The target is the antibiotic biosynthesis monooxygenase from Pseudomonas.

Target sequence: MTLSPTFTSLASLRARNGRSEELGERLLALVEPARRIEGCISHEVLRAPDDPDLWLLQGCWANQAALEHYCDGTCGQCLADVLQGTLVLEARYFTDHA

Starting minibinder sequence: NNKKLPLPPLLIGLYMQRIRVIRERGYEKLVPEKVEEFKRLVEEAKTGKFTKKEAKEIKERLVEVLEEIFKNDPEAMKSVESLRILI

Predicted starting complex, target first:
């Protein structure tokens, strides 16, 4: 097993004022379902060390199909619902292969 | 090759969030025609199915309209730049 992921994803979510702890809890609930996707190497929630309102949802995927299952499926829809809700001020999404 | 598929739900969610940002920053009043164009494109993206080429074209158009709306707003433009990467 390699120590470097082949495909990565990063969702960067900024909480609205006063909603950071609730955002973190909501994002944490998304982690275990994502980890069950075949080909998920890791999926983690991190709070930015220099910015308590900034949350990072990082994924490492064995292949592009696994990443697509994430984005196209139930997990992607759940994240879409969070970022459209009242907890999030701003969101950005990145992959290193798309 | 000619198969039509919906756009990913996560991408639609990102576009829908931009509608809220547009409203909150007052752009519905400042550039109403461009905002209406963006809303119409988001609805088309949300409900339609697309070939690979068509998906690229609508994603490009959505980003172009956002770039026009936010052209003098560097903070709002940061999220548009990330959307351009997803085309």
């Amino acid at each position: 097993m390699t120590l470097s992921p082949t495909f990565t994803s990063l969702a960067s979510l900024r909480a609205r004022n006063g909603r950071s702890e609730e955002l973190g809890e909501r994002l944490l609930a998304l982690v275990e379902p994502a980890r069950r996707i075949e080909g998920c190497i890791s999926h983690e929630v991190l709070r930015a060390p220099d910015d308590p309102d900034l949350w990072l949802l990082q994924g490492c995927w064995a292949n592009q199909a696994a990443l697509e299952h994430y984005c196209d499926g139930t997990c992607g829809q759940c994240l879409a619902d969070v970022l459209q809700g009242t907890l999030v001020l701003e969101a950005r999404y990145f992959t290193d292969h798309a | 090759n000619n198969k039509k598929l919906p756009l990913p739900p996560l991408l639609i969610g990102l576009y829908m969030q931009r509608i809220r940002v547009i409203r909150e920053r007052g752009y519905e009043k400042l550039v109403p025609e461009k905002v209406e164009e963006f809303k119409r494109l988001v609805e088309e993206a949300k409900t339609g199915k697309f070939t690979k080429k068509e998906a690229k074209e609508i994603k490009e158009r959505l980003v172009e309209v956002l770039e026009e709306i936010f052209k003098n707003d560097p903070e709002a433009m940061k999220s548009v730049e990330s959307l351009r990467i997803l085309i």

All structures and binding effects described here are computed predictions, and none has been measured.

## Mutant 1: positions 14, 16 and 20

Should the binder take L to F at position 14, M to V at position 16 and R to P at position 20, recognition of the target is predicted to deteriorate. All three lie in helix 1. F14 keeps the leucine's contacts with target L83 and Y93 and adds A91 and R92, while V16 still rests against target Q84. P20 loses the arginine's hydrogen bonds to the backbone of target Q84 and G85. Proline inside a helix is a plausible culprit, but its effect is not isolated. The starting design stays.

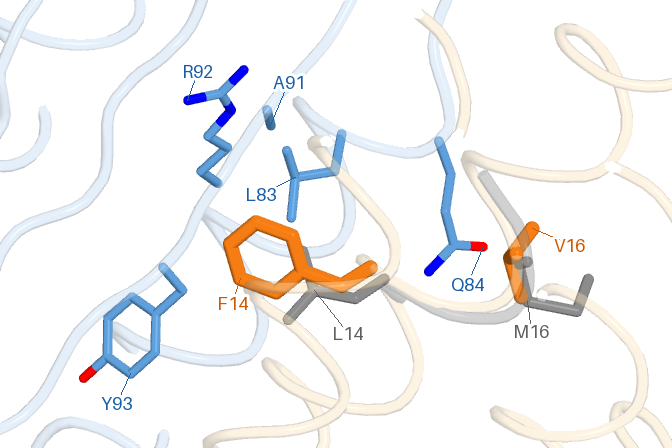
L to F at position 14 and M to V at position 16, with old side chains in gray, new ones in orange, and target L83, Q84 and Y93 among the residues in blue. Only one of the repeated predictions is pictured each time, with dashes for its possible hydrogen bonds; some don't hold up in repeat predictions, and the text doesn't count them.

## Mutant 2: position 18

For R to Q at position 18, the prediction is essentially no effect on binding. In helix 1, R18 only grazes target E90, and glutamine makes no lasting contact, so there seems little to lose here. The edit is not kept.

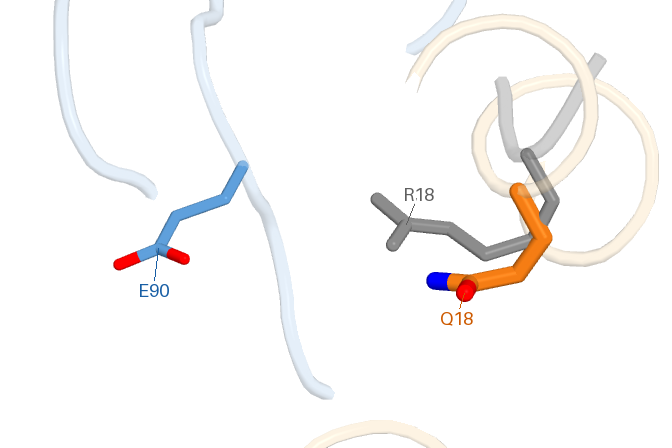
R to Q at position 18, beside target E90.

## Mutant 3: position 9

As long as P to Y at position 9 is included, the binder is expected to fall far behind the best design so far. P9 begins helix 1 and lies against target D72 and Q77. With tyrosine, the binder cannot be placed reliably, so poor accommodation of the large ring is only an inference. P9 stays.

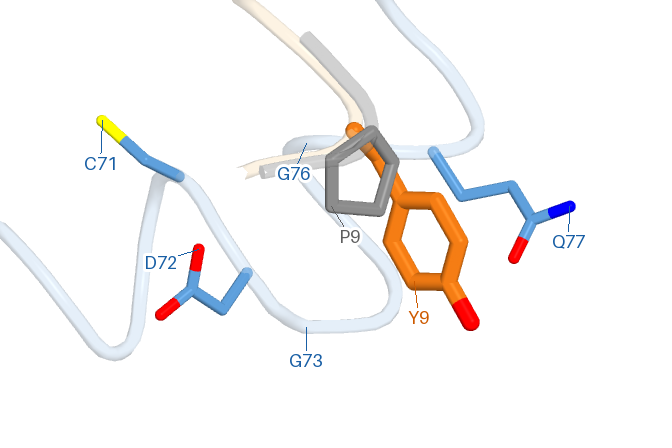
P to Y at position 9, near target C71, D72 and Q77.

## Mutant 4: position 10

L to Q at position 10 greatly weakens predicted binding. L10, in helix 1, nestles against target L79 and Y93, and the mutant yields no trustworthy complex. A polar amide probably pays for shedding water on this hydrophobic patch without finding a partner. L10 stays.

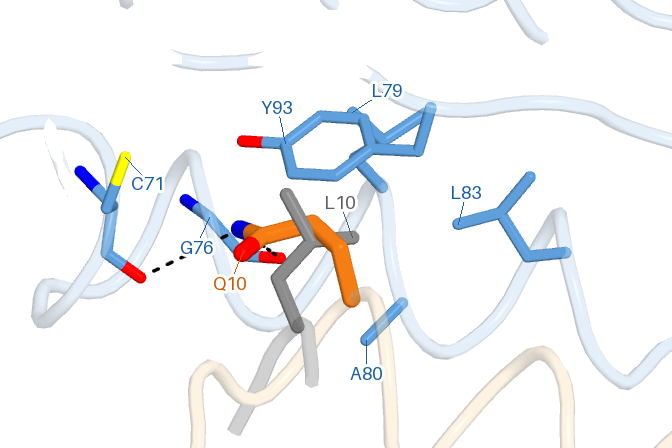
L to Q at position 10, among target C71, L79, L83 and Y93.

## Mutant 5: position 20

When R to N at position 20 is introduced into the best design so far, predicted binding improves. R20 hydrogen-bonds to the backbone of target Q84 and G85, but brings a positive charge close to target R16. Neutral N20 keeps the bond to Q84, and relief from repulsion plausibly outweighs losing the G85 bond and the packing of binder Q17 against target E90. N20 is carried forward.

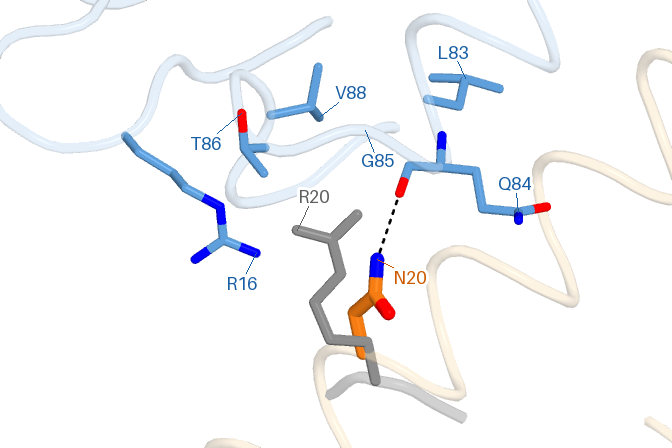
R to N at position 20, with target R16, Q84 and G85.

## Mutant 6: position 17

Should Q to R at position 17 be made, recognition of the target is predicted to deteriorate sharply. Q17, in helix 1, now touches target L83 and hydrogen-bonds to the backbone of target L89. Arginine leaves the binding mode uncertain, perhaps because its longer, charged side chain cannot reproduce that fit. Q17 stays.

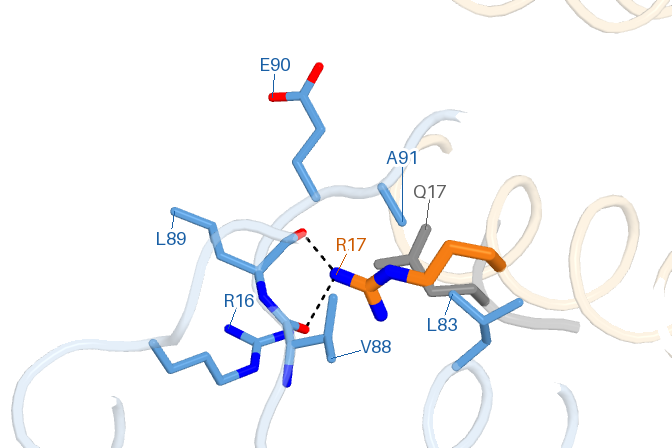
Q to R at position 17, near target R16, L83 and L89.

## Mutant 7: position 24

For E to F at position 24, the predicted effect on binding is unfavorable. E24, in helix 1, forms a salt bridge with target R16. Phenylalanine trades that for packing against target L89, which apparently does not repay the loss. The edit is dropped.

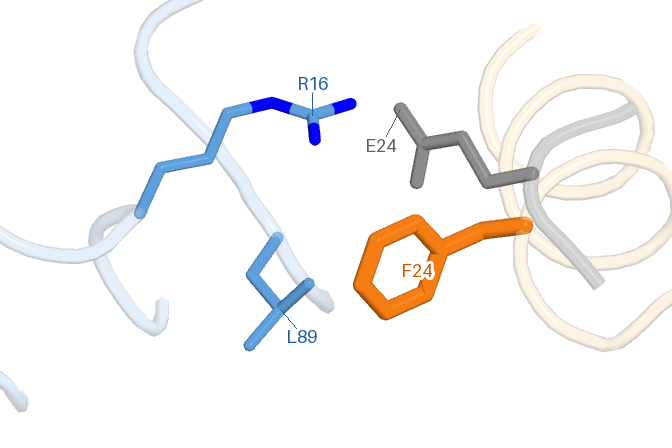
E to F at position 24, with target R16 and L89.

## Mutant 8: positions 17, 18 and 86

As long as it carries Q to I at position 17, R to F at position 18 and L to T at position 86, the binder is expected to badly underperform the best design so far. No dependable arrangement on the target emerges. Isoleucine lacks the amide with which Q17 can bond to the backbone of target L89, and threonine offers less hydrophobic surface where L86, in helix 4, meets target Y93. R18 only skims target E90 and A91. The blame cannot be divided, and none of the edits is kept.

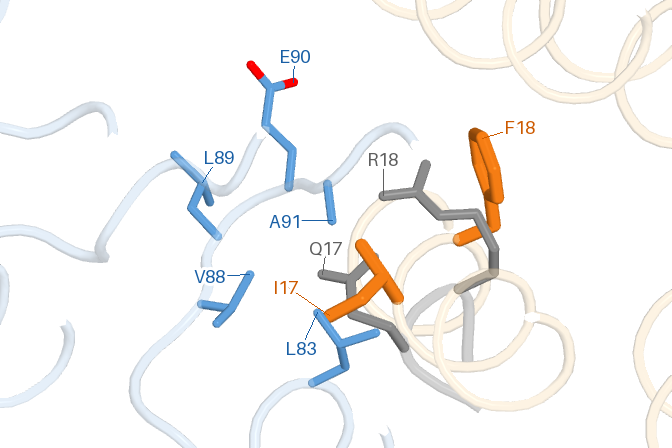
Q to I at position 17 and R to F at position 18, near target L83, L89, E90 and A91.

## Mutant 9: position 79

S to Q at position 79 has almost no effect on predicted binding. S79, in helix 4, lightly brushes target E90, A91 and R92. Glutamine reaches further, lying against E90 and bonding to the backbone of A91, but the cost of ordering a flexible side chain may cancel the gain. S79 stays.

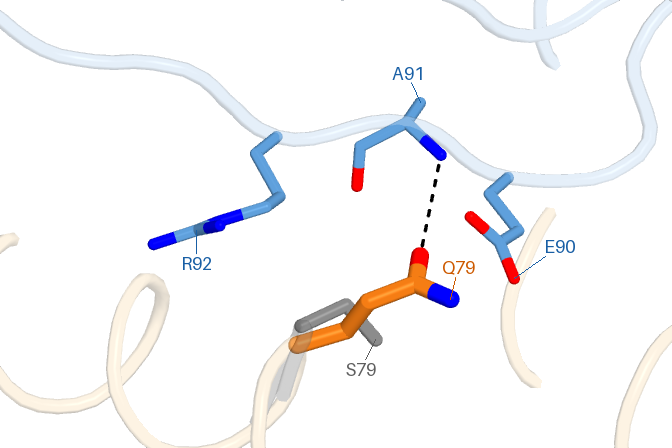
S to Q at position 79, alongside target E90, A91 and R92.

## Mutant 10: position 59

When K to R at position 59 is introduced, predicted binding declines. Neither residue at this helix 3 position has a steady contact with the target, and elsewhere binder R18 gains a hydrogen bond to the backbone of target A91. The contacts do not explain the decline. K59 stays.

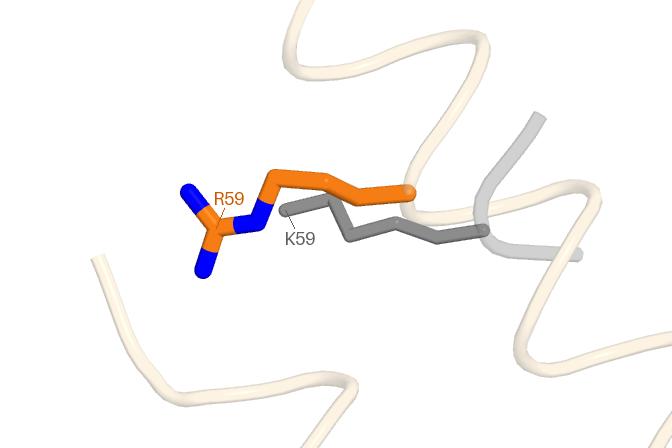
K to R at position 59, with no target residue close enough to draw.

## Mutant 11: position 17

Should Q to Y at position 17 be made, recognition of the target is expected to suffer severely. The mutant has no convincing placement. Tyrosine can form hydrogen bonds, but its rigid ring probably cannot fit against target L83 while reaching the L89 backbone as glutamine does. Q17 stays.

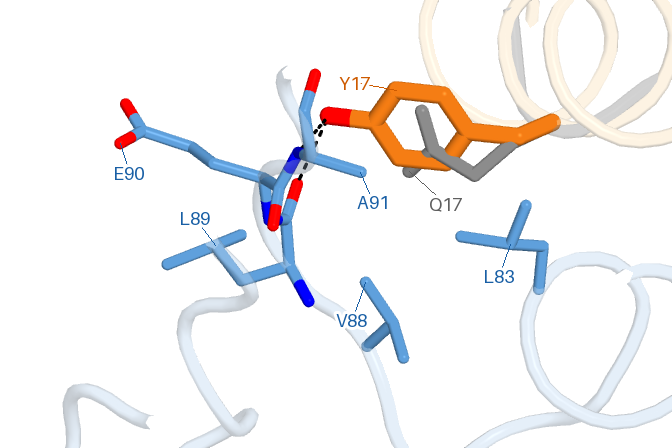
Q to Y at position 17, among target L83, V88, L89 and E90.

## Mutant 12: position 24

For E to L at position 24, the binding prediction is unfavorable. Leucine gives up the salt bridge to target R16 and scarcely reaches target L89. Binder N20 also loses its bond to target Q84, and binder S82 its contact with target R92. New packing of binder P8, L10 and Q17 against target D72, C71 and E90, respectively, apparently fails to compensate. The edit is dropped.

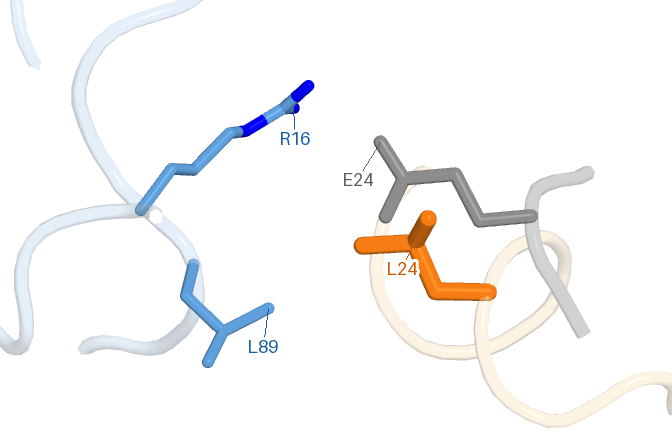
E to L at position 24, with target R16 and L89.

## Mutant 13: position 24

As long as E to Y at position 24 is included, the binder is predicted to outbind the best design so far. Y24 exchanges the salt bridge with target R16 for packing against target L89. Binder L10 and Q17 gain contacts with target C71 and E90, respectively, while binder S82 loses target R92. Phenylalanine also meets L89 yet fares worse, which points to the hydroxyl. A polar tip may suit the surroundings of R16, though no specific bond accounts for it. Y24 is carried forward.

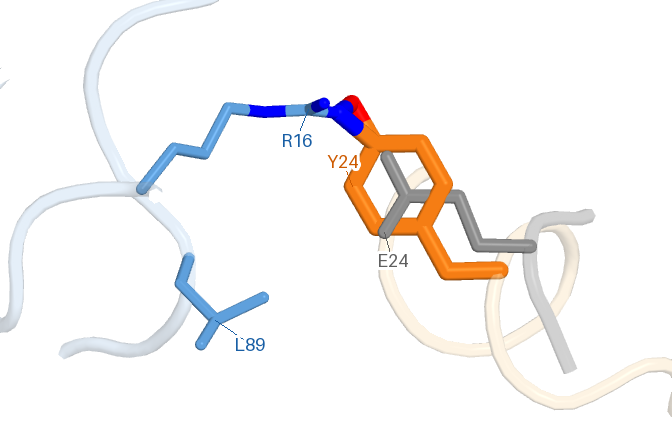
E to Y at position 24, with target R16 and L89.

## Mutant 14: positions 10, 17 and 20

Together, L to D at position 10, Q to L at position 17 and N to M at position 20 greatly weaken predicted binding. The modelled complex is too uncertain to supply new contacts. Aspartate puts a charge where L10 meets target C71, L79 and Y93, and the other edits remove the amides at positions that bond to the backbone of target L89 and Q84. Any of these could hurt, and all are dropped.

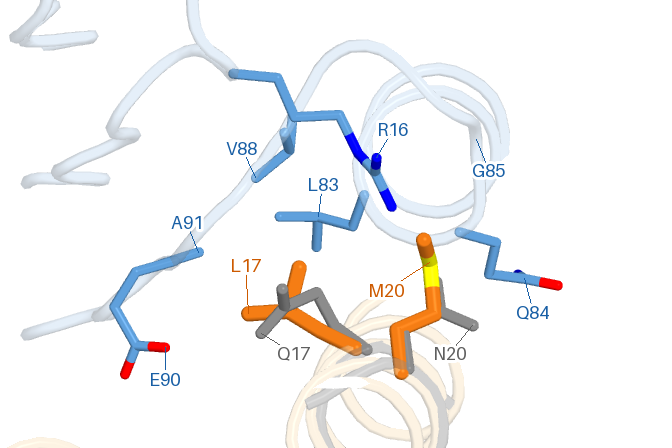
Q to L at position 17 and N to M at position 20, laid onto the earlier design's pose near target L83, Q84 and V88.

## Mutant 15: positions 10, 21 and 78

When L to I at position 10, V to N at position 21 and K to W at position 78 are introduced, predicted binding holds steady. I10 keeps the leucine's contacts and adds target G76. N21, in helix 1, remains marginal near target L89, while W78, in helix 4, firms up a glancing contact with target R92. Elsewhere, gains and losses may cancel: binder R18, for example, swaps a salt bridge with target E90 for a bond to the A91 backbone. None of the edits is kept.

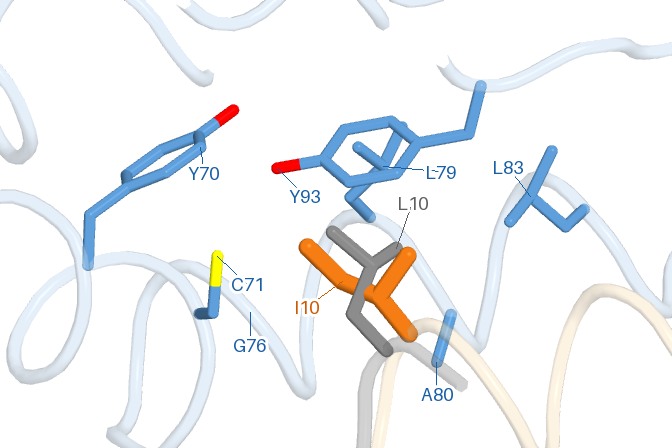
L to I at position 10, among target C71, G76, L79 and Y93.

## Mutant 16: position 10

Should L to I at position 10 be made alone, recognition is predicted to continue almost unaltered. Isoleucine retains target C71, L79 and Y93 and adds Y70 and G76. Set beside the glutamine mutant, this suggests that hydrophobic character matters more here than branching. L10 stays.

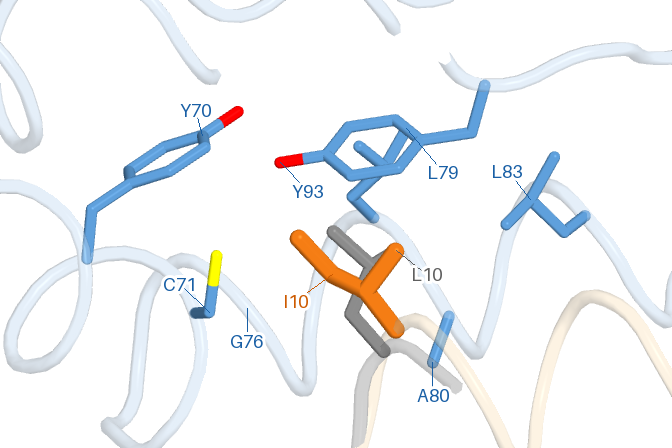
L to I at position 10, with target Y70, C71, G76, L79 and Y93.

## Mutant 17: position 9

For P to R at position 9, the predicted effect on binding is strongly unfavorable. R9 still lies against target D72 and Q77 and adds hydrogen bonds to the backbone of C71 and D72. Binder L10 and R18 gain backbone bonds too, but R18 loses its salt bridge to target E90, and binder S79 its bonds to target E90 and A91. Since tyrosine also fares badly, compact, rigid proline may help seat the helix. P9 stays.

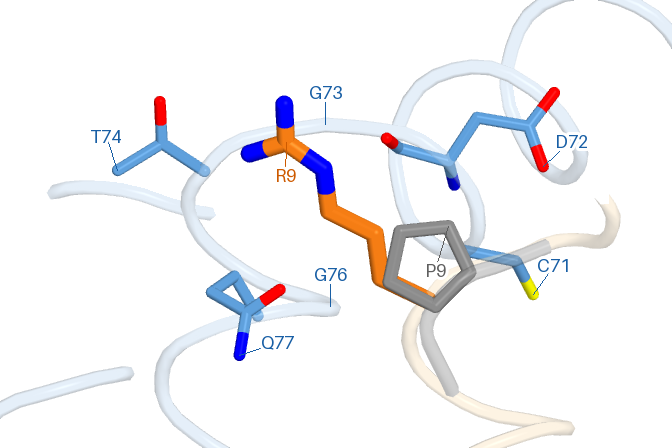
P to R at position 9, near target C71, D72 and Q77.

## Mutant 18: positions 24, 82 and 85

As long as Y to D at position 24, S to T at position 82 and I to V at position 85 are included, the binder is predicted to outbind the best design so far by a wide margin. D24 gives up packing against target L89 and restores the salt bridge with target R16. In helix 4, T82 keeps target F94 and adds R92, and V85 just reaches target A98, where I85 has no steady contact.

Elsewhere, binder E75 gains a salt bridge with target R92, and binder L10 and R18 bond to the backbone of target C71 and A91, respectively, while binder S79 loses its bond to A91. No single edit can take the credit, and all three are carried forward.

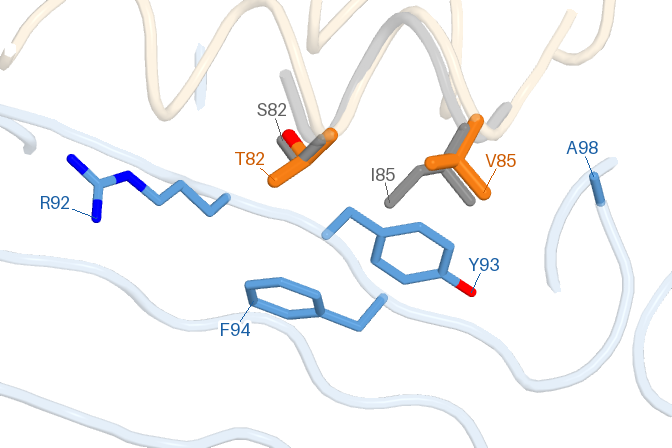
S to T at position 82 and I to V at position 85, with target R92, Y93, F94 and A98.

## Mutant 19: position 79

S to W at position 79 greatly weakens predicted binding. S79 now hydrogen-bonds to target E90 and R92, whereas tryptophan merely lies against them. Binder L10 also loses its backbone bond to target C71, binder Q17 its contact with target V88, and binder R18 its salt bridge to target E90. Given the earlier tolerance of glutamine, this charged patch seems to prefer a polar side chain to a bulky ring. S79 stays.

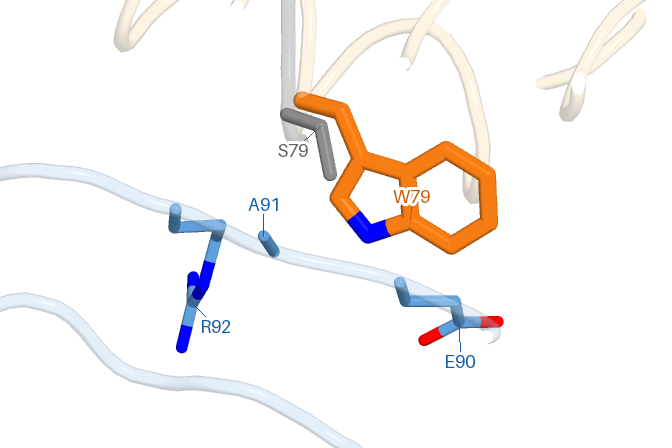
S to W at position 79, alongside target E90, A91 and R92.

## What this target wants from a binder

The best design overall is mutant 18, predicted to bind far better than the start. It carries R to N at position 20, E to D at position 24, S to T at position 82 and I to V at position 85.

Final sequence: NNKKLPLPPLLIGLYMQRINVIRDRGYEKLVPEKVEEFKRLVEEAKTGKFTKKEAKEIKERLVEVLEEIFKNDPEAMKSVETLRVLI

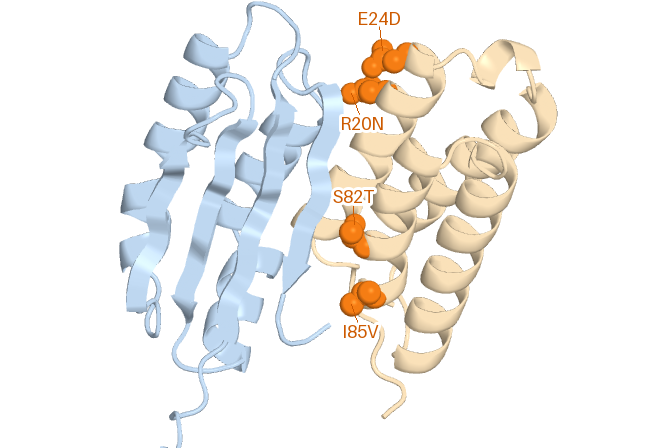
The whole final complex, with the target in pale blue, the binder in pale orange and the side chains that differ from the start as orange spheres.

The predictions favor an interface built from binder helices 1 and 4, with a hydrophobic center where L10, L14 and L86 cover target L79, L83 and Y93. Position 10 accepts leucine or isoleucine, while positions 14 and 86 are never varied alone. Around this center, the models prefer proline at position 9, and glutamine at 17 and asparagine at 20 to hydrogen-bond to the target's backbone.

At position 24, the best design pairs aspartate with target R16, and tyrosine is a workable alternative. Along the target strand from E90 to F94, the favored arrangement is largely polar: binder R18 and E75 pair with opposite charges, S79 supplies hydrogen bonds, and T82 packs alongside. D24, T82 and V85 are supported only as a set.

The predictions argue against large replacements for binder P9, a polar side chain at position 10, arginine or tyrosine at 17, a positive charge at 20 beside target R16, purely hydrophobic side chains at 24, and a bulky ring at 79.